A binder for this site on a Maritimibacter lipocalin had to solve a problem of mixed chemistry. The target's β-strands presented greasy leucine and valine side chains among polar and charged ones, and covering a polar group costs energy unless something replaces the water it loses.

Target sequence: MKRLFILAFALVLASCASKPAGYRDASVPMQAVVGFQPELAARLWDEVAAIGRQPGGQWLMVLSGGAVLNVTAPGITGQMSPMGPGRLSLNGREVRVLWVDTAYRTLVLAAVDGTFATVLNDGPDLPADRAQVVREILDWNGFDLNQLR

Starting binder, a 68-residue minibinder: MNKVFVVFRNKDGRQKAEEIAETDEDELSDAEVEEIRELFESEGLRPIAIFIESDNEAKKVYWFERSQ

Structure prediction before any mutation:
Amino acid sequence: MKRLFILAFALVLASCASKPAGYRDASVPMQAVVGFQPELAARLWDEVAAIGRQPGGQWLMVLSGGAVLNVTAPGITGQMSPMGPGRLSLNGREVRVLWVDTAYRTLVLAAVDGTFATVLNDGPDLPADRAQVVREILDWNGFDLNQLR
Amino acid sequence: MNKVFVVFRNKDGRQKAEEIAETDEDELSDAEVEEIRELFESEGLRPIAIFIESDNEAKKVYWFERSQ
């Protein structure tokens, strides 16, 4: 009977196929902006660049009681709840604010597990000076900039 | 069932969003979009966009004004 070998072979393939790809060097500490204010991020954002996901859509963030943000975006719906300064829980995943400019026009979020990063902007066009800051921030936090789309 | 949000600036200039309706439709007619704009403007608010959430993700955005 060969059924056991077939099942074992299928399980091995499924395991390999389901392993998530990490887009950052986990040996690099990930930072978080201490002064992040969720109420200032409660807005409609254009996703102008990303790692580990397709950009070009919008993220709607709606403030919901206290410092909690309800998030609706392509492939992501959930609450972003505070875990500490610049540290948020989104659907059980820790996400950190890596950078936000003083006017809250550009916001960089990244998953601590390295599965994605996103660059959110007030409008579809990110000015070159902030685009450079964003790339430096992602690089400093261990992300592979070759994966930035 | 799709949720319809309006994104607007209040009188203080702060951006906010409010759910205004739920619908089975994935789109709004031009007349419905215009009616929503007029309603918010009549209340002294500056509408920015209508955002339709379907199946837990964004499906359609109607822009009244687009940031630069």
């Amino acid at each position: 009977m060969k059924r056991l070998f077939i099942l074992a072979f299928a399980l091995v393939l499924a395991s390999c196929a389901s392993k998530p790809a990490g887009y950052r060097d986990a040996s690099v500490p990930m930072q978080a902006v201490v002064g992040f204010q969720p109420e200032l991020a409660a807005r409609l954002w254009d996703e102008v660049a990303a790692i580990g996901r397709q950009p070009g859509g919008q993220w709607l963030m709606v403030l919901s009681g206290g410092a909690v943000l309800n998030v609706t975006a392509p492939g992501i719906t959930g609450q972003m709840s505070p875990m500490g300064p610049g540290r948020l829980s989104l659907n059980g995943r820790e996400v950190r604010v890596l950078w936000v400019d003083t006017a809250y026009r550009t916001l960089v979020l990244a998953a601590v597990d390295g599965t994605f990063a996103t660059v959110l902007n007030d409008g579809p066009d990110l000015p070159a000076d902030r685009a450079q800051v964003v790339r430096e921030i992602l690089d400093w936090n261990g992300f592979d900039l070759n994966q930035l789309r | 069932m799709n949720k319809v949000f309006v994104v607007f600036r209040n009188k203080d200039g702060r951006q906010k969003a409010e759910e205004i309706a739920e619908t089975d439709e994935d789109e709004l007619s031009d007349a419905e979009v215009e009616e929503i704009r007029e309603l918010f403007e009549s209340e002294g608010l500056r509408p920015i966009a209508i955002f339709i959430e379907s199946d837990n993700e964004a499906k359609k955005v109607y822009w009244f004004e687009r940031s630069q």

All structures and binding outcomes here were computed, with no affinity measurements behind them. Every change was made in the binder, on the best design so far, called the template.

## Design 1: E53W+N56D+V61A

In the starting binder, E53 on strand 3 hydrogen-bonded to target T72, the loop backbone at N56 bonded to target T77, and V61 on strand 4 lay against target Q58. The variant was predicted to bind worse.

The binder shifted. W53 met target L60 and N70, D56 rested on target T77, and A61 had no steady partner. Binder R9 gained a salt bridge to target D122, but this and other gains apparently did not repay the lost hydrogen bonds and packing.

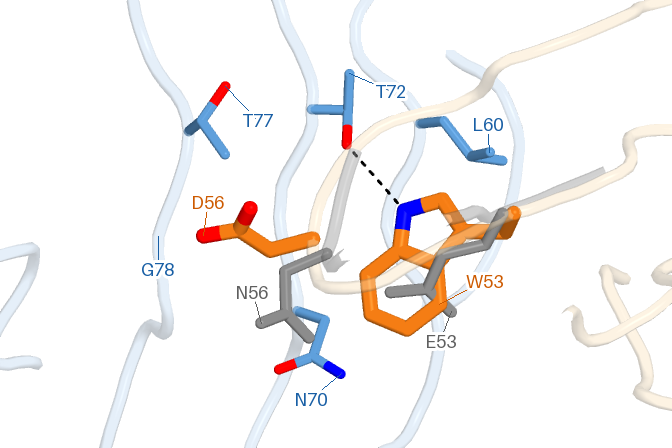
E53W and N56D near target L60, N70, T72 and T77, with the old binder laid onto the new pose (old side chains gray, new ones orange, target residues blue). Here and below, any dashes link polar atoms that lie close in one sampled model; a bond that most other predictions lack is treated as absent in the text.

## Design 2: R9M+F51Y+W63L

R9 on strand 1 sat near the like charge of target R43. F51 on strand 3 covered target L44, L60 and T72, and W63 on strand 4 covered target L44 and Q58. The modelled interface was much less stable.

No reliable pose emerged. Adding a hydroxyl and removing a large ring may both have disturbed the packing around target L44.

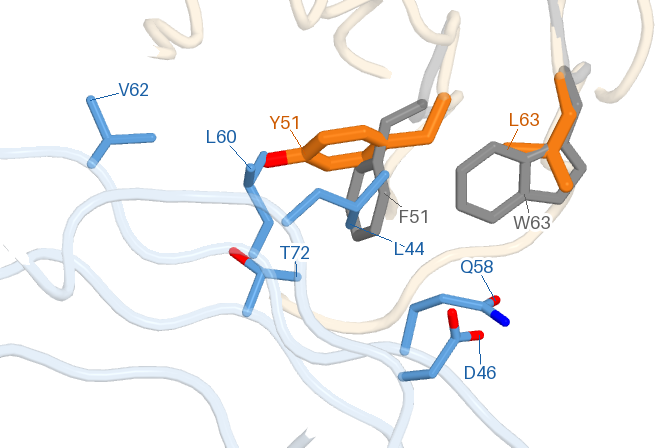
F51Y and W63L on the earlier pose, near target L44, Q58, L60 and T72.

## Design 3: Q15E+F51M+E57Q

Q15 on strand 2 lay against target R43 and hydrogen-bonded to the backbone of target L44. E57 on strand 4 bonded to the backbone of target G75, and F51 covered the target leucines. Predicted engagement faded sharply.

The binder could not be placed with confidence. Glutamate lacks glutamine's hydrogen-bond donor and methionine lacks a flat ring, so either loss could have mattered.

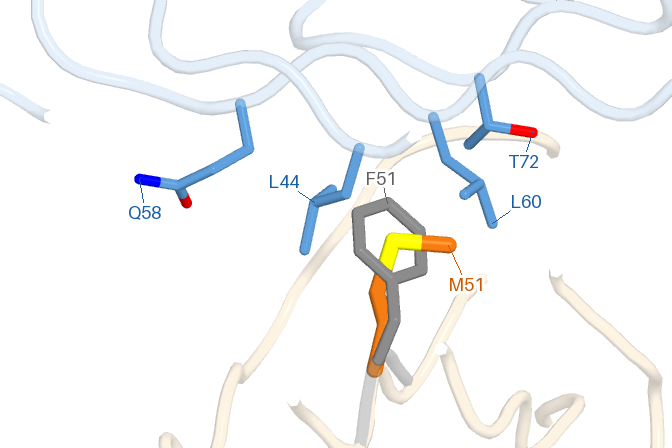
F51M on the earlier pose, beside target L44, L60 and T72.

## Design 4: V7L+R66W

V7 on strand 1 touched target L44, while loop residue R66 formed a salt bridge with target D46 and leaned on target P124. Computed affinity worsened greatly.

The pose became uncertain. Leucine might have crowded target L44, and tryptophan could not keep the salt bridge.

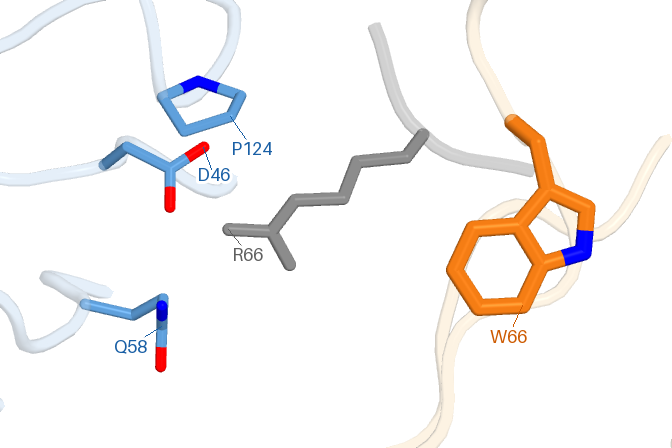
R66W on the earlier pose, near target D46, Q58 and P124.

## Design 5: R66W

Here R66, the partner of target D46 and P124, was replaced alone. This variant was predicted to bind far worse.

Again there was no dependable pose, so R66W sufficed without V7L. The starting arrangement probably needed the charge pair or could not accommodate the bulky ring.

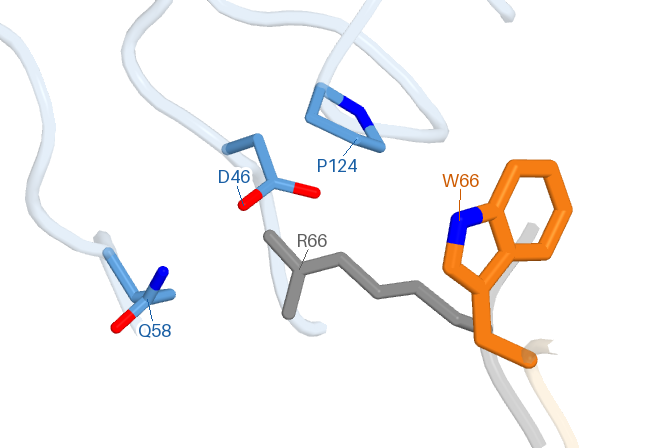
R66W alone on the earlier pose, with target D46, Q58 and P124.

## Design 6: K11P+E53I

Loop residue K11 had no steady target contact, and E53 hydrogen-bonded to target T72. The modelled interface was more stable, and this design became the template.

I53 packed against target L60, while P11 stayed off the target. The binder shifted: its F5 moved from target L60 to V62, its R9 paired with target D122, and its E57 left target G75. Isoleucine suits both a strand and a leucine neighbor, and proline may have stiffened the loop, but neither was tested alone. Design 1 had moved similarly, so the shift by itself seemed insufficient.

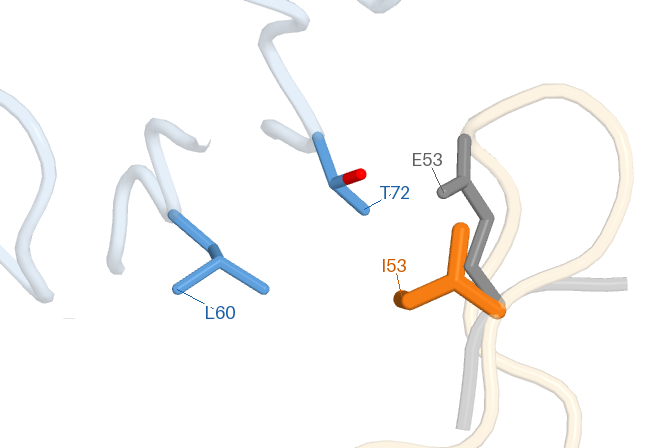
E53I near target L60 and T72, with the old binder laid onto the new pose.

## Design 7: W63F

W63 spanned target L44 and Q58. With phenylalanine there, predicted engagement weakened.

F63 kept only the contact with target Q58, and binder A17 lost its backbone hydrogen bond to target A42. The smaller ring apparently could not reach both partners.

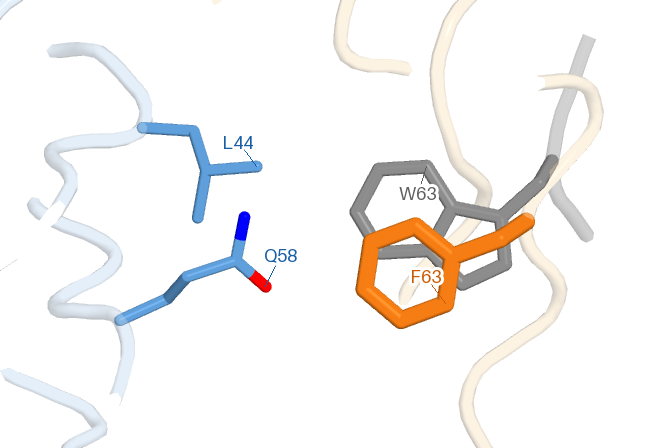
W63F beside target L44 and Q58.

## Design 8: F5A+Q15V+E57Y

F5 on strand 1 touched target V62, Q15 lay on target R43 and L44 and bonded to the latter's backbone, and E57 only grazed target T72. Computed affinity fell steeply.

No convincing pose remained. Alanine offered little packing surface and valine no side-chain hydrogen bond, though the three effects could not be separated.

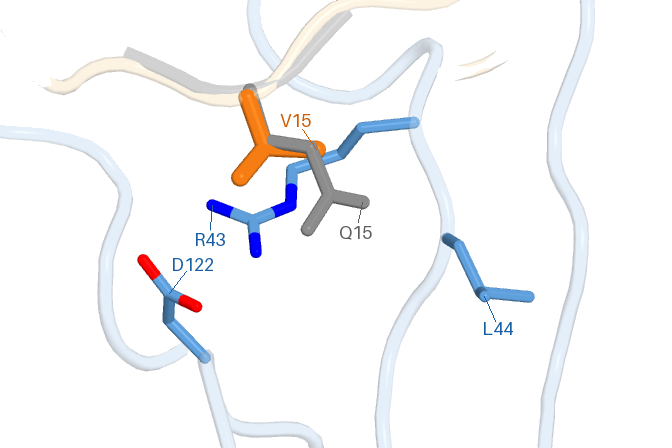
Q15V on the earlier pose, near target R43, L44 and D122.

## Design 9: F5L+R14G

F5 rested on target V62, and R14 on strand 2 brushed target L40. The variant was predicted to bind much worse.

L5 still reached target V62, but G14 had no steady contact and binder A17 lost its backbone bond to target A42. Flexible glycine may have loosened the strand carrying that bond.

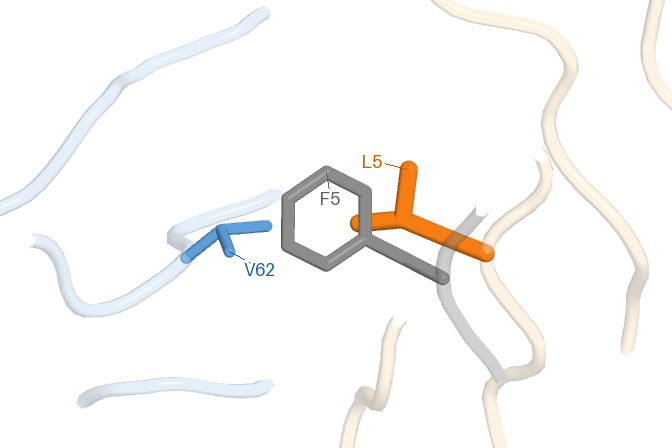
F5L beside target V62.

## Design 10: K60A

K60 on strand 4 had no steady contact with the target. The modelled interface gained stability, and K60A was carried forward.

A60 made no contact either, and binder Q15 ceased packing on target L44. The contacts did not explain the gain.

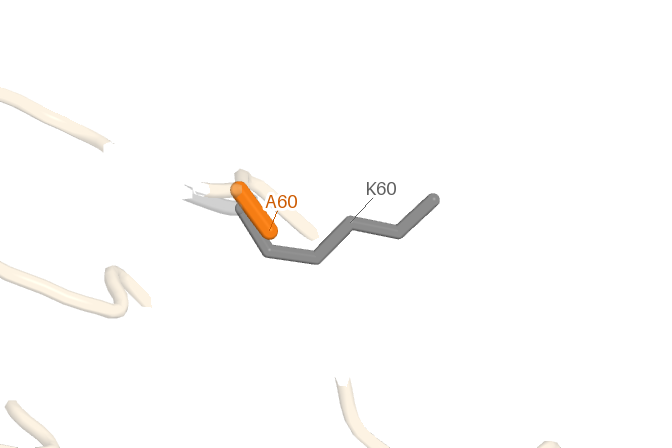
K60A, with no target residue close enough to be drawn.

## Design 11: K3P

K3, early in strand 1, also lacked a steady target partner. Predicted engagement declined.

P3 stayed off the target, while binder N56 lost its packing on target N70. Proline has no backbone NH and may have distorted the strand.

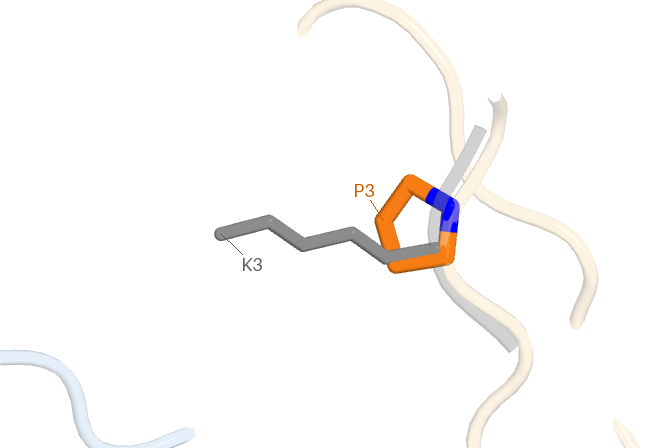
K3P, with no target residue near enough to be shown.

## Design 12: F5V+N56G+R66K

F5 touched target V62, and N56 lay on target N70 with its backbone bonded to target T72. R66 by now only skimmed target Q58. Computed affinity improved, making this the template.

V5 reached both target L60 and V62, G56 kept the backbone bond, and K66 had no steady contact. Valine may have fitted the greasy patch better, and glycine may have eased the turn, but the credit could not be divided. Arginine 66 was probably dispensable because its salt bridge was already gone.

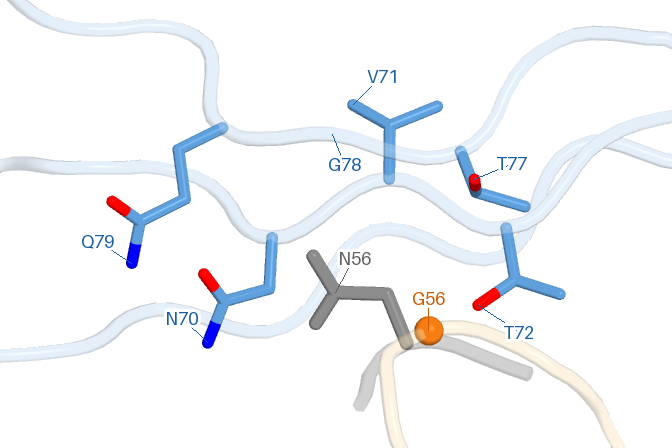
N56G near target N70, T72 and T77.

## Design 13: R9K+R14Y+Q15F

R9 paired with target D122, close to target R43. R14 lay on target L40 and bonded to the backbone of target A103, while Q15 bonded to the backbone of target L44. The variant was predicted to bind far worse.

Its placement was unreliable. Lysine kept the charge, but the two aromatics probably disrupted the neighboring hydrogen bonds.

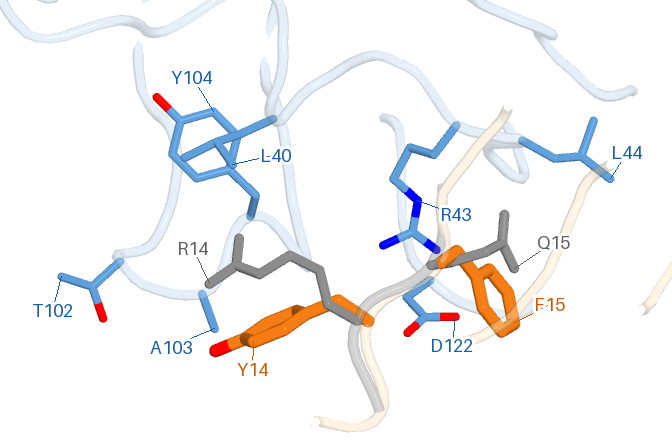
Q15F and R14Y on the earlier pose, near target L40, R43, L44 and A103.

## Design 14: K16E+F51L

K16 on strand 2 made glancing contact with target A42 and R43, and F51 covered target L44 and L60. The modelled interface lost much of its stability.

No trustworthy pose was found. Leucine may have covered the two target leucines less well than a ring, though the charge reversal could also have contributed.

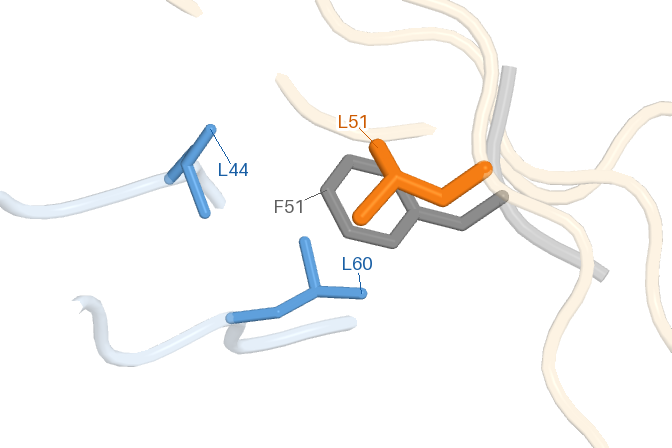
F51L beside target L44 and L60.

## Design 15: A31E+E57K

A31 in the helix had no steady target contact, and E57 rested on target T77. Predicted engagement stayed about level, and the template was kept.

E31 remained off the interface, and K57 grazed target T72 and T77. Beside these neutral threonines, the sign of the charge seemed to matter little.

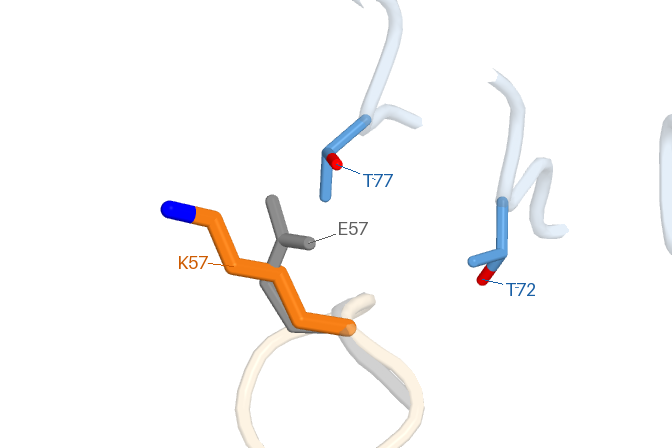
E57K near target T72 and T77.

## Design 16: K16I+A17L+F51I

K16 brushed target A42 and R43. A17 on strand 2 shared a backbone hydrogen bond with target A42 and touched target R43, while F51 covered the target leucines. Computed affinity dropped greatly.

The pose was again undefined. Leucine may have crowded the backbone pairing, and isoleucine removed the ring at binder position 51.

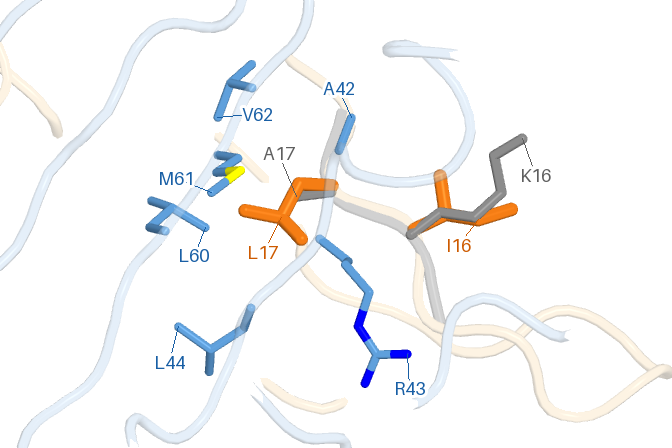
A17L and K16I on the earlier pose, near target A42, R43 and L44.

## Design 17: Q15F+K16H+E57D

Q15 bonded to the backbone of target L44 and lay on target R43, K16 grazed target A42 and R43, and E57 touched target T77. The variant was predicted to bind much worse.

F15 packed on target R43 and L44 but made no hydrogen bond, while H16 and D57 made only faint contacts. The missing bond was the likeliest cause, consistent with the other replacements of Q15.

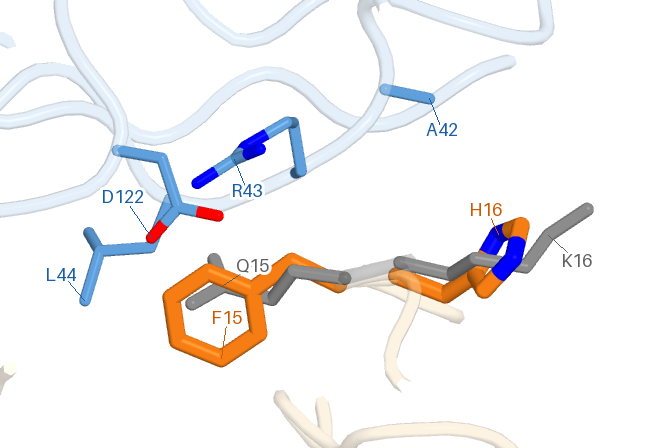
Q15F and K16H near target A42, R43 and L44.

## Design 18: K3Y+R9N

K3 just reached target N70, and R9 formed its salt bridge with target D122 near target R43. The modelled interface was less stable.

Neither new residue held a steady contact, although binder Q15 gained a hydrogen bond to target R43. The lost salt bridge probably outweighed any relief from repulsion.

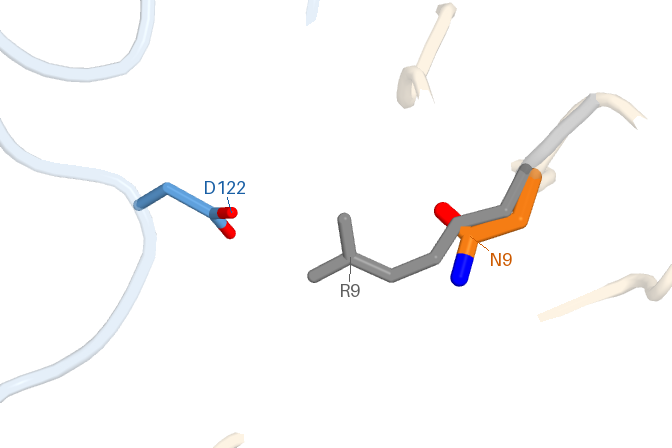
R9N near target D122.

## What the target wanted

The best binder was design 12, carrying F5V+K11P+E53I+N56G+K60A+R66K. It had a confidently modelled interface and was predicted to bind far better than the start.

Final sequence: MNKVVVVFRNPDGRQKAEEIAETDEDELSDAEVEEIRELFESEGLRPIAIFIISDGEAKAVYWFEKSQ

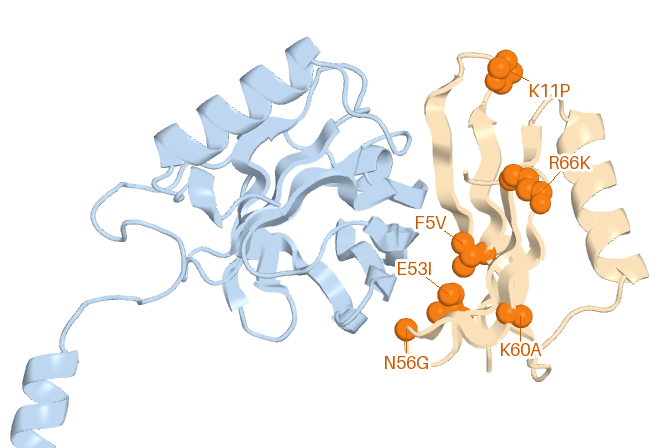
The final complex, with the target pale blue, the binder pale orange and side chains that differ from the start as orange spheres.

The predictions favored a hydrophobic center over target L44, L60 and V62, built from β-branched binder residues V5, V7 and I53 and aromatic F51 and W63. Tryptophan outperformed phenylalanine at 63. Every design replacing F51 or Q15 fared far worse in the models, though always with other changes present.

Around that center, the predictions favored specific polar partners: binder R9 for target D122, and binder R14 and Q15 for the backbone of target A103 and L44. Small binder residues A17 and G56 supplied backbone bonds to target A42 and T72. Binder position 57 appeared to accept either charge, while the value of arginine at 66 seemed to depend on the pose. The predictions argued against proline at binder position 3, glycine or bulky hydrophobic replacements along strand 2, and shrinking the central rings.